The binder covered a mostly helical surface on a helix-turn-helix domain-containing protein from the Terrabacteria group. Along this surface, small residues (serine, glycine, valine and alanine) lay beside the longer, charged side chains of arginine and glutamate. The binder was a 94-residue minibinder that faced them with its first two helices.

Target sequence: MTRPSAPMDPLDVAVAAFSSRLRLDILSALARSPGSTAQQLAAELGVIRSTLGVNLRALEAAGVVLADDPSADRSGRRLRYRMNLAAYEGAVAAIRRLIA

Starting binder sequence: NNNLGGGIPTAEEERQRKLDIQFFKLILEVAEAIQDDGIMKDLIDEVIEELENTPRIRPFAKKLKKAAEKAPPEEYKAVLKAHVREVLKFLKSQ

The predicted pose of the binder on its target:
Amino acid sequence: MTRPSAPMDPLDVAVAAFSSRLRLDILSALARSPGSTAQQLAAELGVIRSTLGVNLRALEAAGVVLADDPSADRSGRRLRYRMNLAAYEGAVAAIRRLIA
Amino acid sequence: NNNLGGGIPTAEEERQRKLDIQFFKLILEVAEAIQDDGIMKDLIDEVIEELENTPRIRPFAKKLKKAAEKAPPEEYKAVLKAHVREVLKFLKSQ
């Protein structure tokens, strides 16, 4: 059974995911509209596609965003993205433990 | 110092150069965080597209594309970082 790459420490996930307004806006947009493409996200948020894409890669690397079919051919750039809610909640919980 | 005066950038050209530098610095940071070769390939493809769309650095697109086509997936990170560093060197010399 294939597993995701080794999970990041949840606090490191929080740093990657919550360190910029744009990354928060991406997460918020995906919460509202799971299955958005990178082009749809860029249009909705009013940012250049390349800037959106680089930040989406960072969120994907942290595991807080998932691509619809990450094992398939990725050349089409029409992958659909969604939040990894468990990773998101783990990151939030880590912040709460740190500050509490 | 008077050899060719066409090198003095306008305020808008200077702003765009600085934004490009910030963008390619961000690429290096993100590349370091990526462990998945598929995600790295997507980042390379996005960088090639940006290079193709920016006339002064467009020649770097062909170099990166050719290098990435020849490289095995485990070398994608090194290939991207090397080419982005060359782009940054060029932009900072402007």

At the start, the binder's Phe23, Leu26, Ile27 and Val30 in helix 1 and Leu43 in helix 2 gathered around the target's Val54. Helix 2 also brought Ile39, Asp42 and Glu46 to the target's Arg57, and Glu50 to the target's Ser50.

All structures and effects on binding described here were computed, and none was measured. Each mutant was compared with its parent, the best design up to that point.

## Mutant 1: G38S and D42E

Predicted affinity fell when G38S and D42E were made together in helix 2. In the parent, Gly38 formed a backbone hydrogen bond to the target's Arg74, and Asp42 made salt bridges with the target's Arg57 and Arg74. The mutant could not be placed reliably on the target, so its contacts were unknown.

Serine adds a side chain where glycine has none, while glutamate keeps the charge of aspartate but carries it one carbon farther out. Either change might have disturbed the fit against the arginines. Neither was kept.

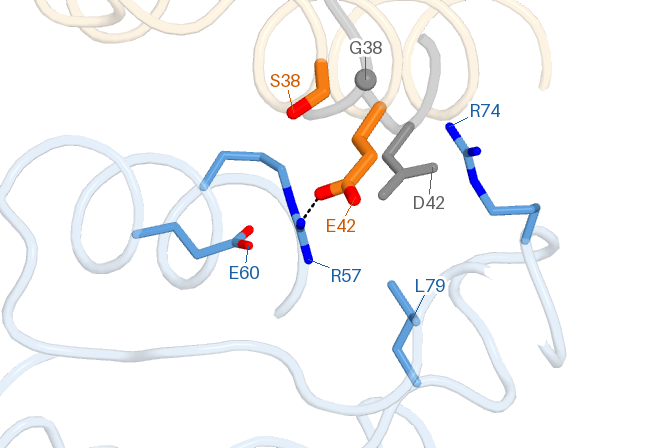
G38S and D42E near the target's Arg57, Glu60 and Arg74, with old side chains in gray, new ones in orange and target residues in blue. These views use one predicted model apiece and draw its polar contacts as dashes; the text goes by what most predictions agree on, which may be fewer bonds.

## Mutant 2: L26Y and I39E

The pair L26Y and I39E caused a large fall in predicted affinity. The binder's Leu26 had rested against the target's Val54, and its Ile39 had lain along the target's Arg57 and Glu60. No dependable arrangement of the mutant complex emerged.

Tyrosine may have been too bulky for the space beside the valine. Glutamate at binder position 39 would have replaced a hydrophobic contact with a negative charge near the target's Glu60. These possible costs could not be separated, and the parent was retained.

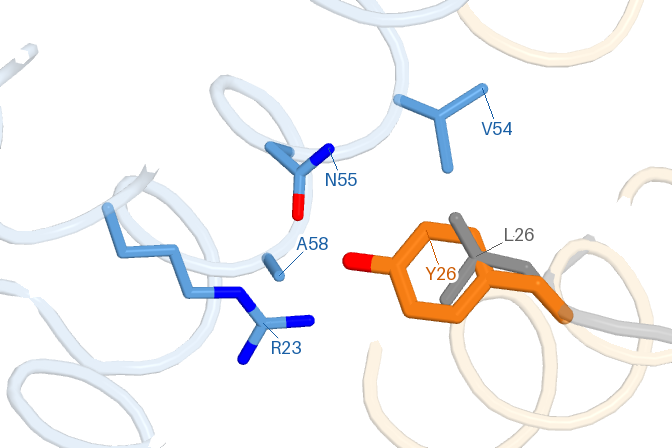
L26Y overlaid on the parent's bound position, beside the target's Val54, Asn55 and Ala58.

## Mutant 3: I34E

With I34E alone, predicted affinity fell sharply. Ile34 sat in the binder's loop between helices 1 and 2 and only grazed the target's Arg57 and Ala61. With glutamate there, the binder's position on the target became uncertain.

Such light contacts did not explain so large a loss. The isoleucine may have helped hold the two helices together, or it may have occupied a sheltered spot where a charge would be poorly solvated. Having a target arginine nearby was evidently not enough to make an acid welcome, and Ile34 stayed.

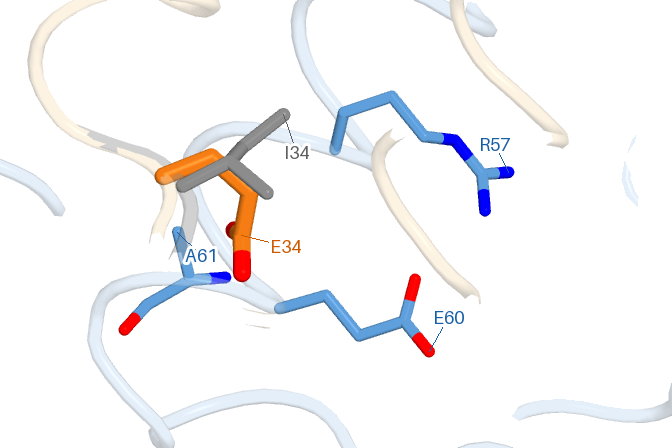
I34E superimposed on the parent complex, with the target's Arg57, Glu60 and Ala61.

## Mutant 4: L26M and E46Q

Combining L26M with E46Q sent predicted affinity far below the parent's. The binder's Leu26 had touched the target's Val54, while its Glu46 had lain over the target's Gly53 and formed a salt bridge with Arg57. The model of the mutant was too uncertain to show what replaced these contacts.

Glutamine is about the size of glutamate but neutral, so loss of the salt bridge was a plausible cause. The more flexible methionine could also have fitted the valine less well. Both mutations were dropped.

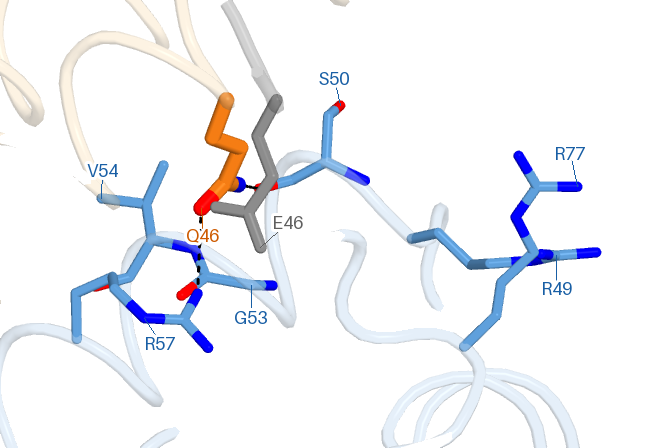
E46Q and the nearby target residues Arg49, Gly53 and Arg57.

## Mutant 5: E46D and E50H

E46D and E50H together produced a large rise in predicted affinity. The binder's Asp46 did what the glutamate had done, covering the target's Gly53 and pairing with its Arg57. One turn along helix 2, His50 preserved the hydrogen bond to the target's Ser50 and also settled against that residue.

The shorter acid may have held the salt bridge with less loss of side-chain freedom, and the histidine ring may have added useful contact surface, but neither mutation was tested alone. The gain came even though the binder's Asp42 now lay close to the like-charged Glu60 of the target. This mutant became the parent.

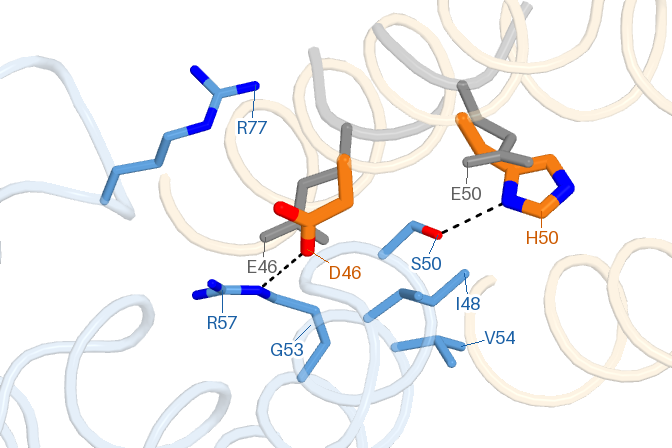
E46D and E50H facing the target's Ser50, Gly53 and Arg57.

## Mutant 6: D36S

After the loop mutation D36S, predicted affinity fell. The binder's Asp36 had leaned against Arg3, near the target's amino terminus, whereas Ser36 made no lasting contact with the target.

No salt bridge had been modelled there, but the aspartate may still have benefited from a general attraction to the arginine, which a small neutral side chain would lack. Asp36 was retained.

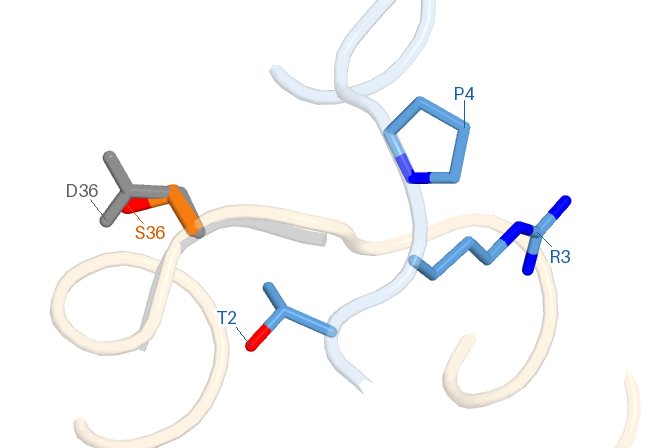
D36S beside the target's Thr2, Arg3 and Pro4.

## Mutant 7: V30E, D36E and D37E

The triple mutation V30E, D36E and D37E brought a steep fall in predicted affinity. In the parent, Val30 sat among the target's Val54, Arg57 and Ala58. The binder's Asp36 met the target's Arg3, and its Asp37, at the start of helix 2, brushed the target's Thr2. The mutant had no well-defined binding position.

The two aspartate replacements preserved charge, whereas V30E put a longer, charged side chain into a largely nonpolar contact. That made V30E the likeliest cause on chemical grounds, though it was not isolated. The parent stood.

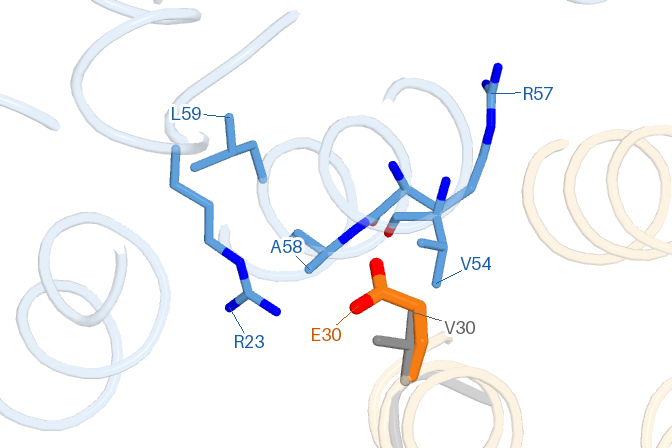
V30E overlaid on the parent complex, among the target's Val54, Arg57 and Ala58.

## Mutant 8: D36Q

On its own, D36Q made predicted affinity fall a long way. Like serine before it, the binder's Gln36 lost the contact with the target's Arg3 and found no steady replacement.

A short and a long neutral side chain had now both done worse than aspartate, which suggested that its charge, or its influence on the loop's shape, mattered. The contacts did not show why glutamine cost more than serine. The mutation was discarded.

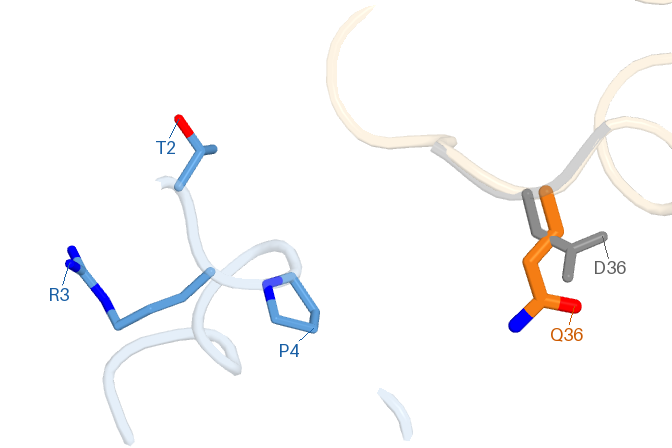
D36Q next to Thr2, Arg3 and Pro4 of the target.

## Mutant 9: D46F

D46F was followed by a large fall in predicted affinity. The binder's Asp46 had fitted over the target's Gly53 while making a salt bridge to Arg57, and with phenylalanine in its place the complex could not be modelled with confidence.

A glycine in a target helix can seem to offer room for a ring. Here, however, the ring removed the charge that paired with the arginine, and it may also have been too large for the gap between the helices. Asp46 remained.

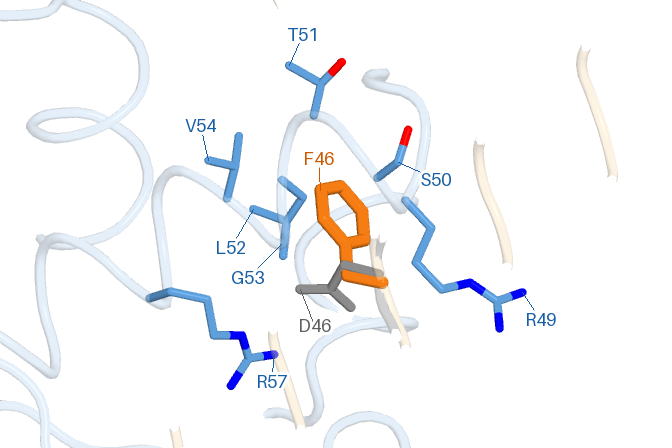
D46F superimposed on the parent's bound position, opposite the target's Arg49, Gly53 and Arg57.

## Mutant 10: V30L and D36L

For V30L with D36L, predicted affinity fell heavily. The binder's Val30 had contacted the target's Val54, Arg57 and Ala58, and its Asp36 had contacted the target's Arg3. No trustworthy contacts could be assigned to either leucine.

Leucine kept binder position 30 hydrophobic, but its extra carbon and different branching may have crowded the target helix. Because other neutral replacements for the binder's Asp36 had been costly by themselves, D36L could equally have accounted for the loss. Neither mutation went forward.

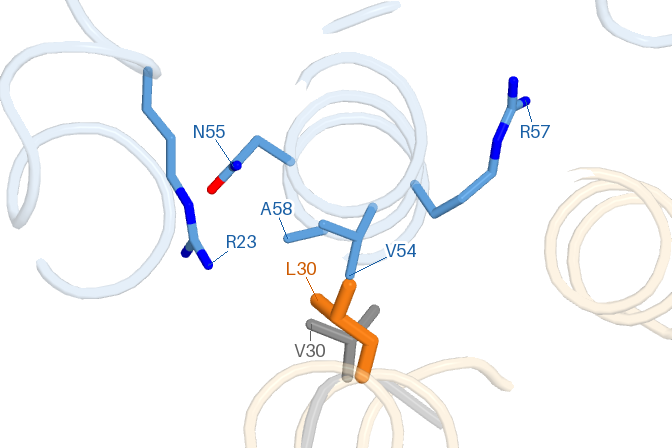
V30L laid over the parent complex, near the target's Val54, Arg57 and Ala58.

## Mutant 11: A33M

With A33M, near the end of helix 1, predicted affinity rose. The binder's Ala33 had only just reached the target's Ala61, whereas Met33 lay against both Ala58 and Ala61.

These target alanines, about a helical turn apart, offered a shallow nonpolar patch. A long, flexible methionine probably covered surface that alanine had left open, without forcing the helices apart. As the only mutation, A33M could be credited with the gain, and it was carried forward.

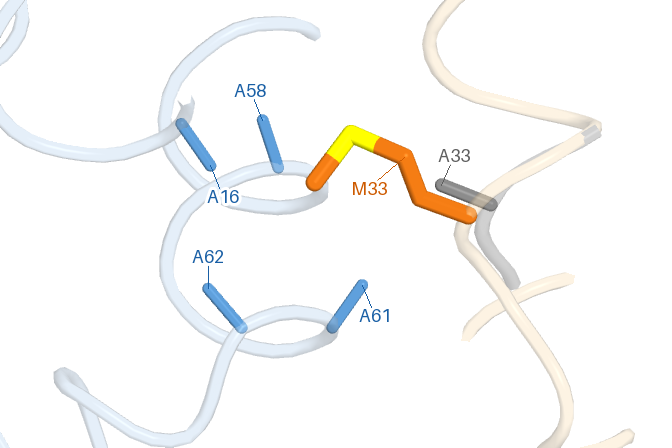
A33M with the target's Ala16, Ala58, Ala61 and Ala62.

## Mutant 12: I27T, I39V and E49I

Together, I27T, I39V and E49I gave a rise in predicted affinity. The binder's Thr27 made only glancing contact with the target's Val54, where isoleucine had sat more fully against it. Val39 of the binder kept the contacts with the target's Arg57 and Glu60, and the binder's Ile49 lay against the target's Arg49, as the glutamate had.

No new contact explained the improvement. Isoleucine may have suited the hydrocarbon portion of the arginine, or the smaller residues at binder positions 27 and 39 may have let the helices settle differently. All three mutations entered the parent, with their separate effects unknown.

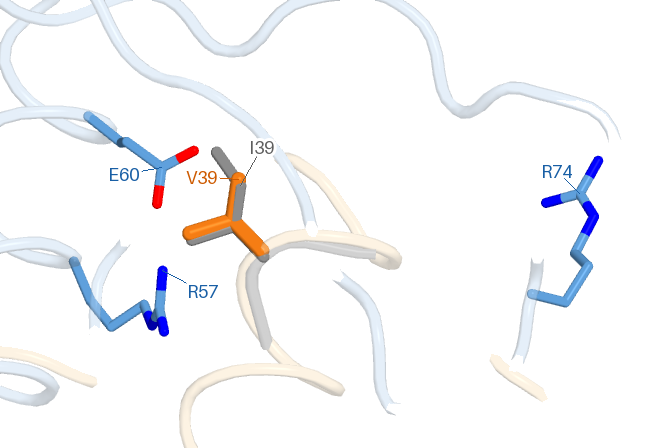
I39V alongside the target's Arg57, Glu60 and Arg74.

## Mutant 13: V30Y

The single mutation V30Y led to a steep fall in predicted affinity. The binder's valine had nestled against the target's Val54, Arg57 and Ala58, but the tyrosine mutant took up no reliable position on the target.

A large aromatic side chain probably could not fit where the two proteins approached so closely. This result isolated binder position 30, and a need for a small nonpolar residue there also fitted the earlier mutants carrying glutamate or leucine. Val30 was kept.

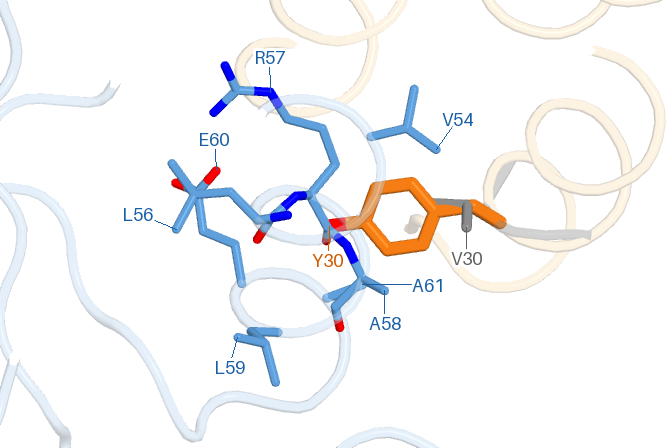
V30Y overlaid on the parent's bound position, with the target's Val54, Arg57, Ala58 and Ala61.

## Mutant 14: F23L and D46M

When F23L was paired with D46M, predicted affinity fell sharply. The binder's Phe23 had covered the target's Ser50 and Val54. In this parent, Asp46 lay over the target's Gly53 and formed salt bridges with its Arg49 as well as Arg57. The mutant's interface remained unresolved.

Methionine, like phenylalanine at the same position, could not supply those charge pairs, and leucine offered less surface than the ring it replaced. Either loss could have contributed, and the parent was unchanged.

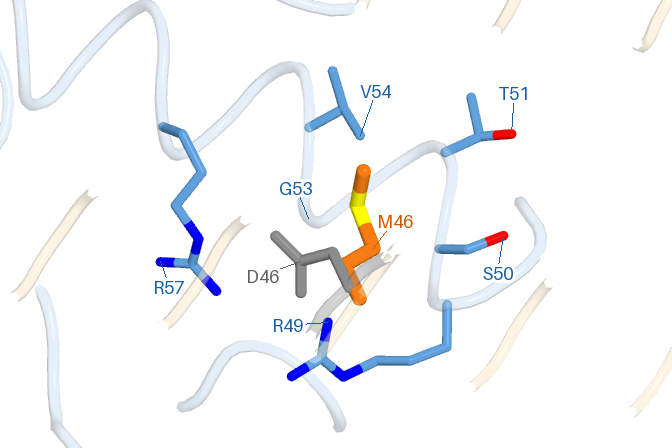
D46M superimposed on the parent complex, near the target's Arg49, Gly53 and Arg57.

## Mutant 15: V30L, Q35L and D42Q

The combination of V30L, Q35L and D42Q made predicted affinity fall by a wide margin. In the parent, Val30 met the target's Val54, Arg57 and Ala58, and the loop residue Gln35 hydrogen-bonded to the target's Ser5. The binder's Asp42 rested on the target's Arg57, close to Glu60. Where the mutant would sit was unclear.

D42Q would have removed the repulsion from the target's Glu60, but any benefit was outweighed. Leucine at binder position 35 had no side-chain group for hydrogen bonding, and leucine at position 30 may again have been too large. None of the three was adopted.

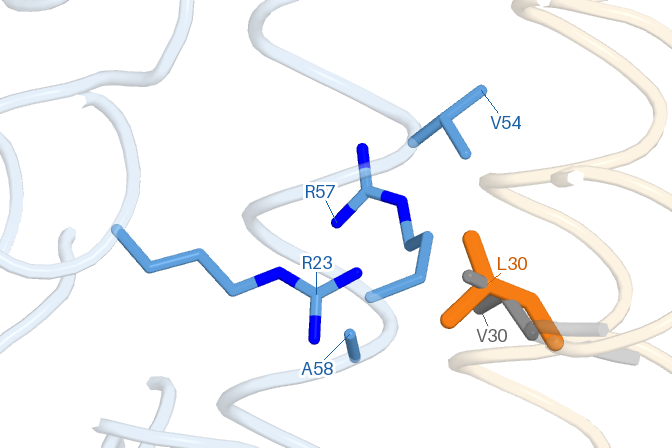
V30L laid onto the parent's bound position, beside the target's Arg23, Val54, Arg57 and Ala58.

## Mutant 16: G6S, D20N and Q35E

With G6S, D20N and Q35E, predicted affinity fell greatly. Binder positions 6, in a loop, and 20, in helix 1, had no persistent contact with the target before or after mutation. The binder's Glu35 lost the hydrogen bond and close contact that glutamine had made with the target's Ser5. Farther away, the binder's Val30 lost contact with the target's Val54.

Q35E was the most direct suspect, since it exchanged an amide that can donate a hydrogen bond for a charged group that only accepts them. Indirect effects of the other two mutations could not be excluded. The parent was retained.

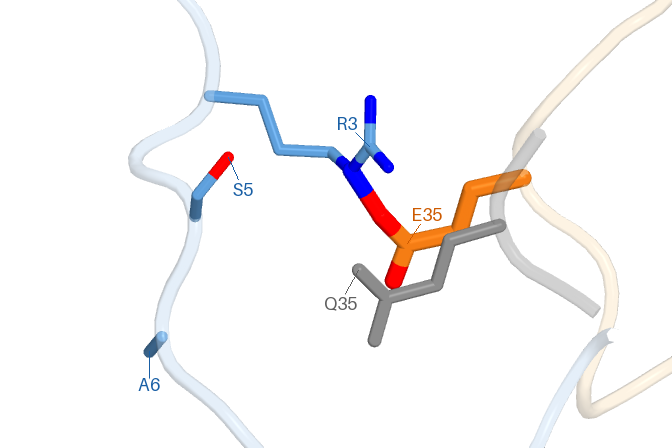
Q35E near the target's Arg3, Ser5 and Ala6.

## The resulting design and the target's preferences

Mutant 12 was the best design overall. It carried I27T, A33M, I39V, E46D, E49I and E50H, its interface was modelled with confidence, and its predicted affinity was far above that of the starting binder.

Final binder sequence: NNNLGGGIPTAEEERQRKLDIQFFKLTLEVAEMIQDDGVMKDLIDDVIIHLENTPRIRPFAKKLKKAAEKAPPEEYKAVLKAHVREVLKFLKSQ

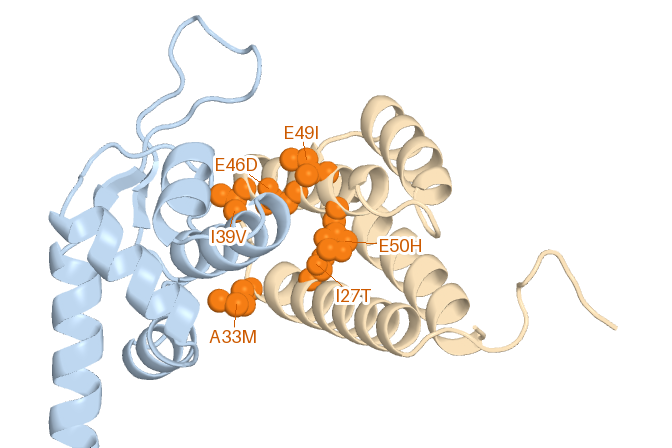
The whole final complex, with the target in pale blue, the binder in pale orange and side chains that differ from the start as orange spheres.

The predictions favored a closely fitted hydrophobic cluster around the target's Val54, built from the binder's Phe23, Leu26, Val30 and Leu43. Position 30 appeared to need a compact nonpolar side chain, whereas position 33 benefited from methionine's reach across the target's Ala58 and Ala61.

On binder helix 2, the favored arrangement had an acid at position 46, with aspartate pairing with the target's Arg49 and Arg57. Around it, the binder's Val39 and Asp42 lay against the target's Arg57, its Ile49 against the target's Arg49, and its His50 hydrogen-bonded to the target's Ser50, although none of these four was tested alone. In the binder's connecting loop, the predictions favored keeping hydrophobic Ile34, the amide of Gln35 and the acid of Asp36.

The clearest things to avoid in the binder, each shown by a single mutation, were tyrosine at position 30, glutamate at 34, serine or glutamine at 36, and phenylalanine at 46. Combined mutations also argued, less directly, against leucine or glutamate at 30, other uncharged residues at 46, and replacing Leu26, Gln35 or Asp42.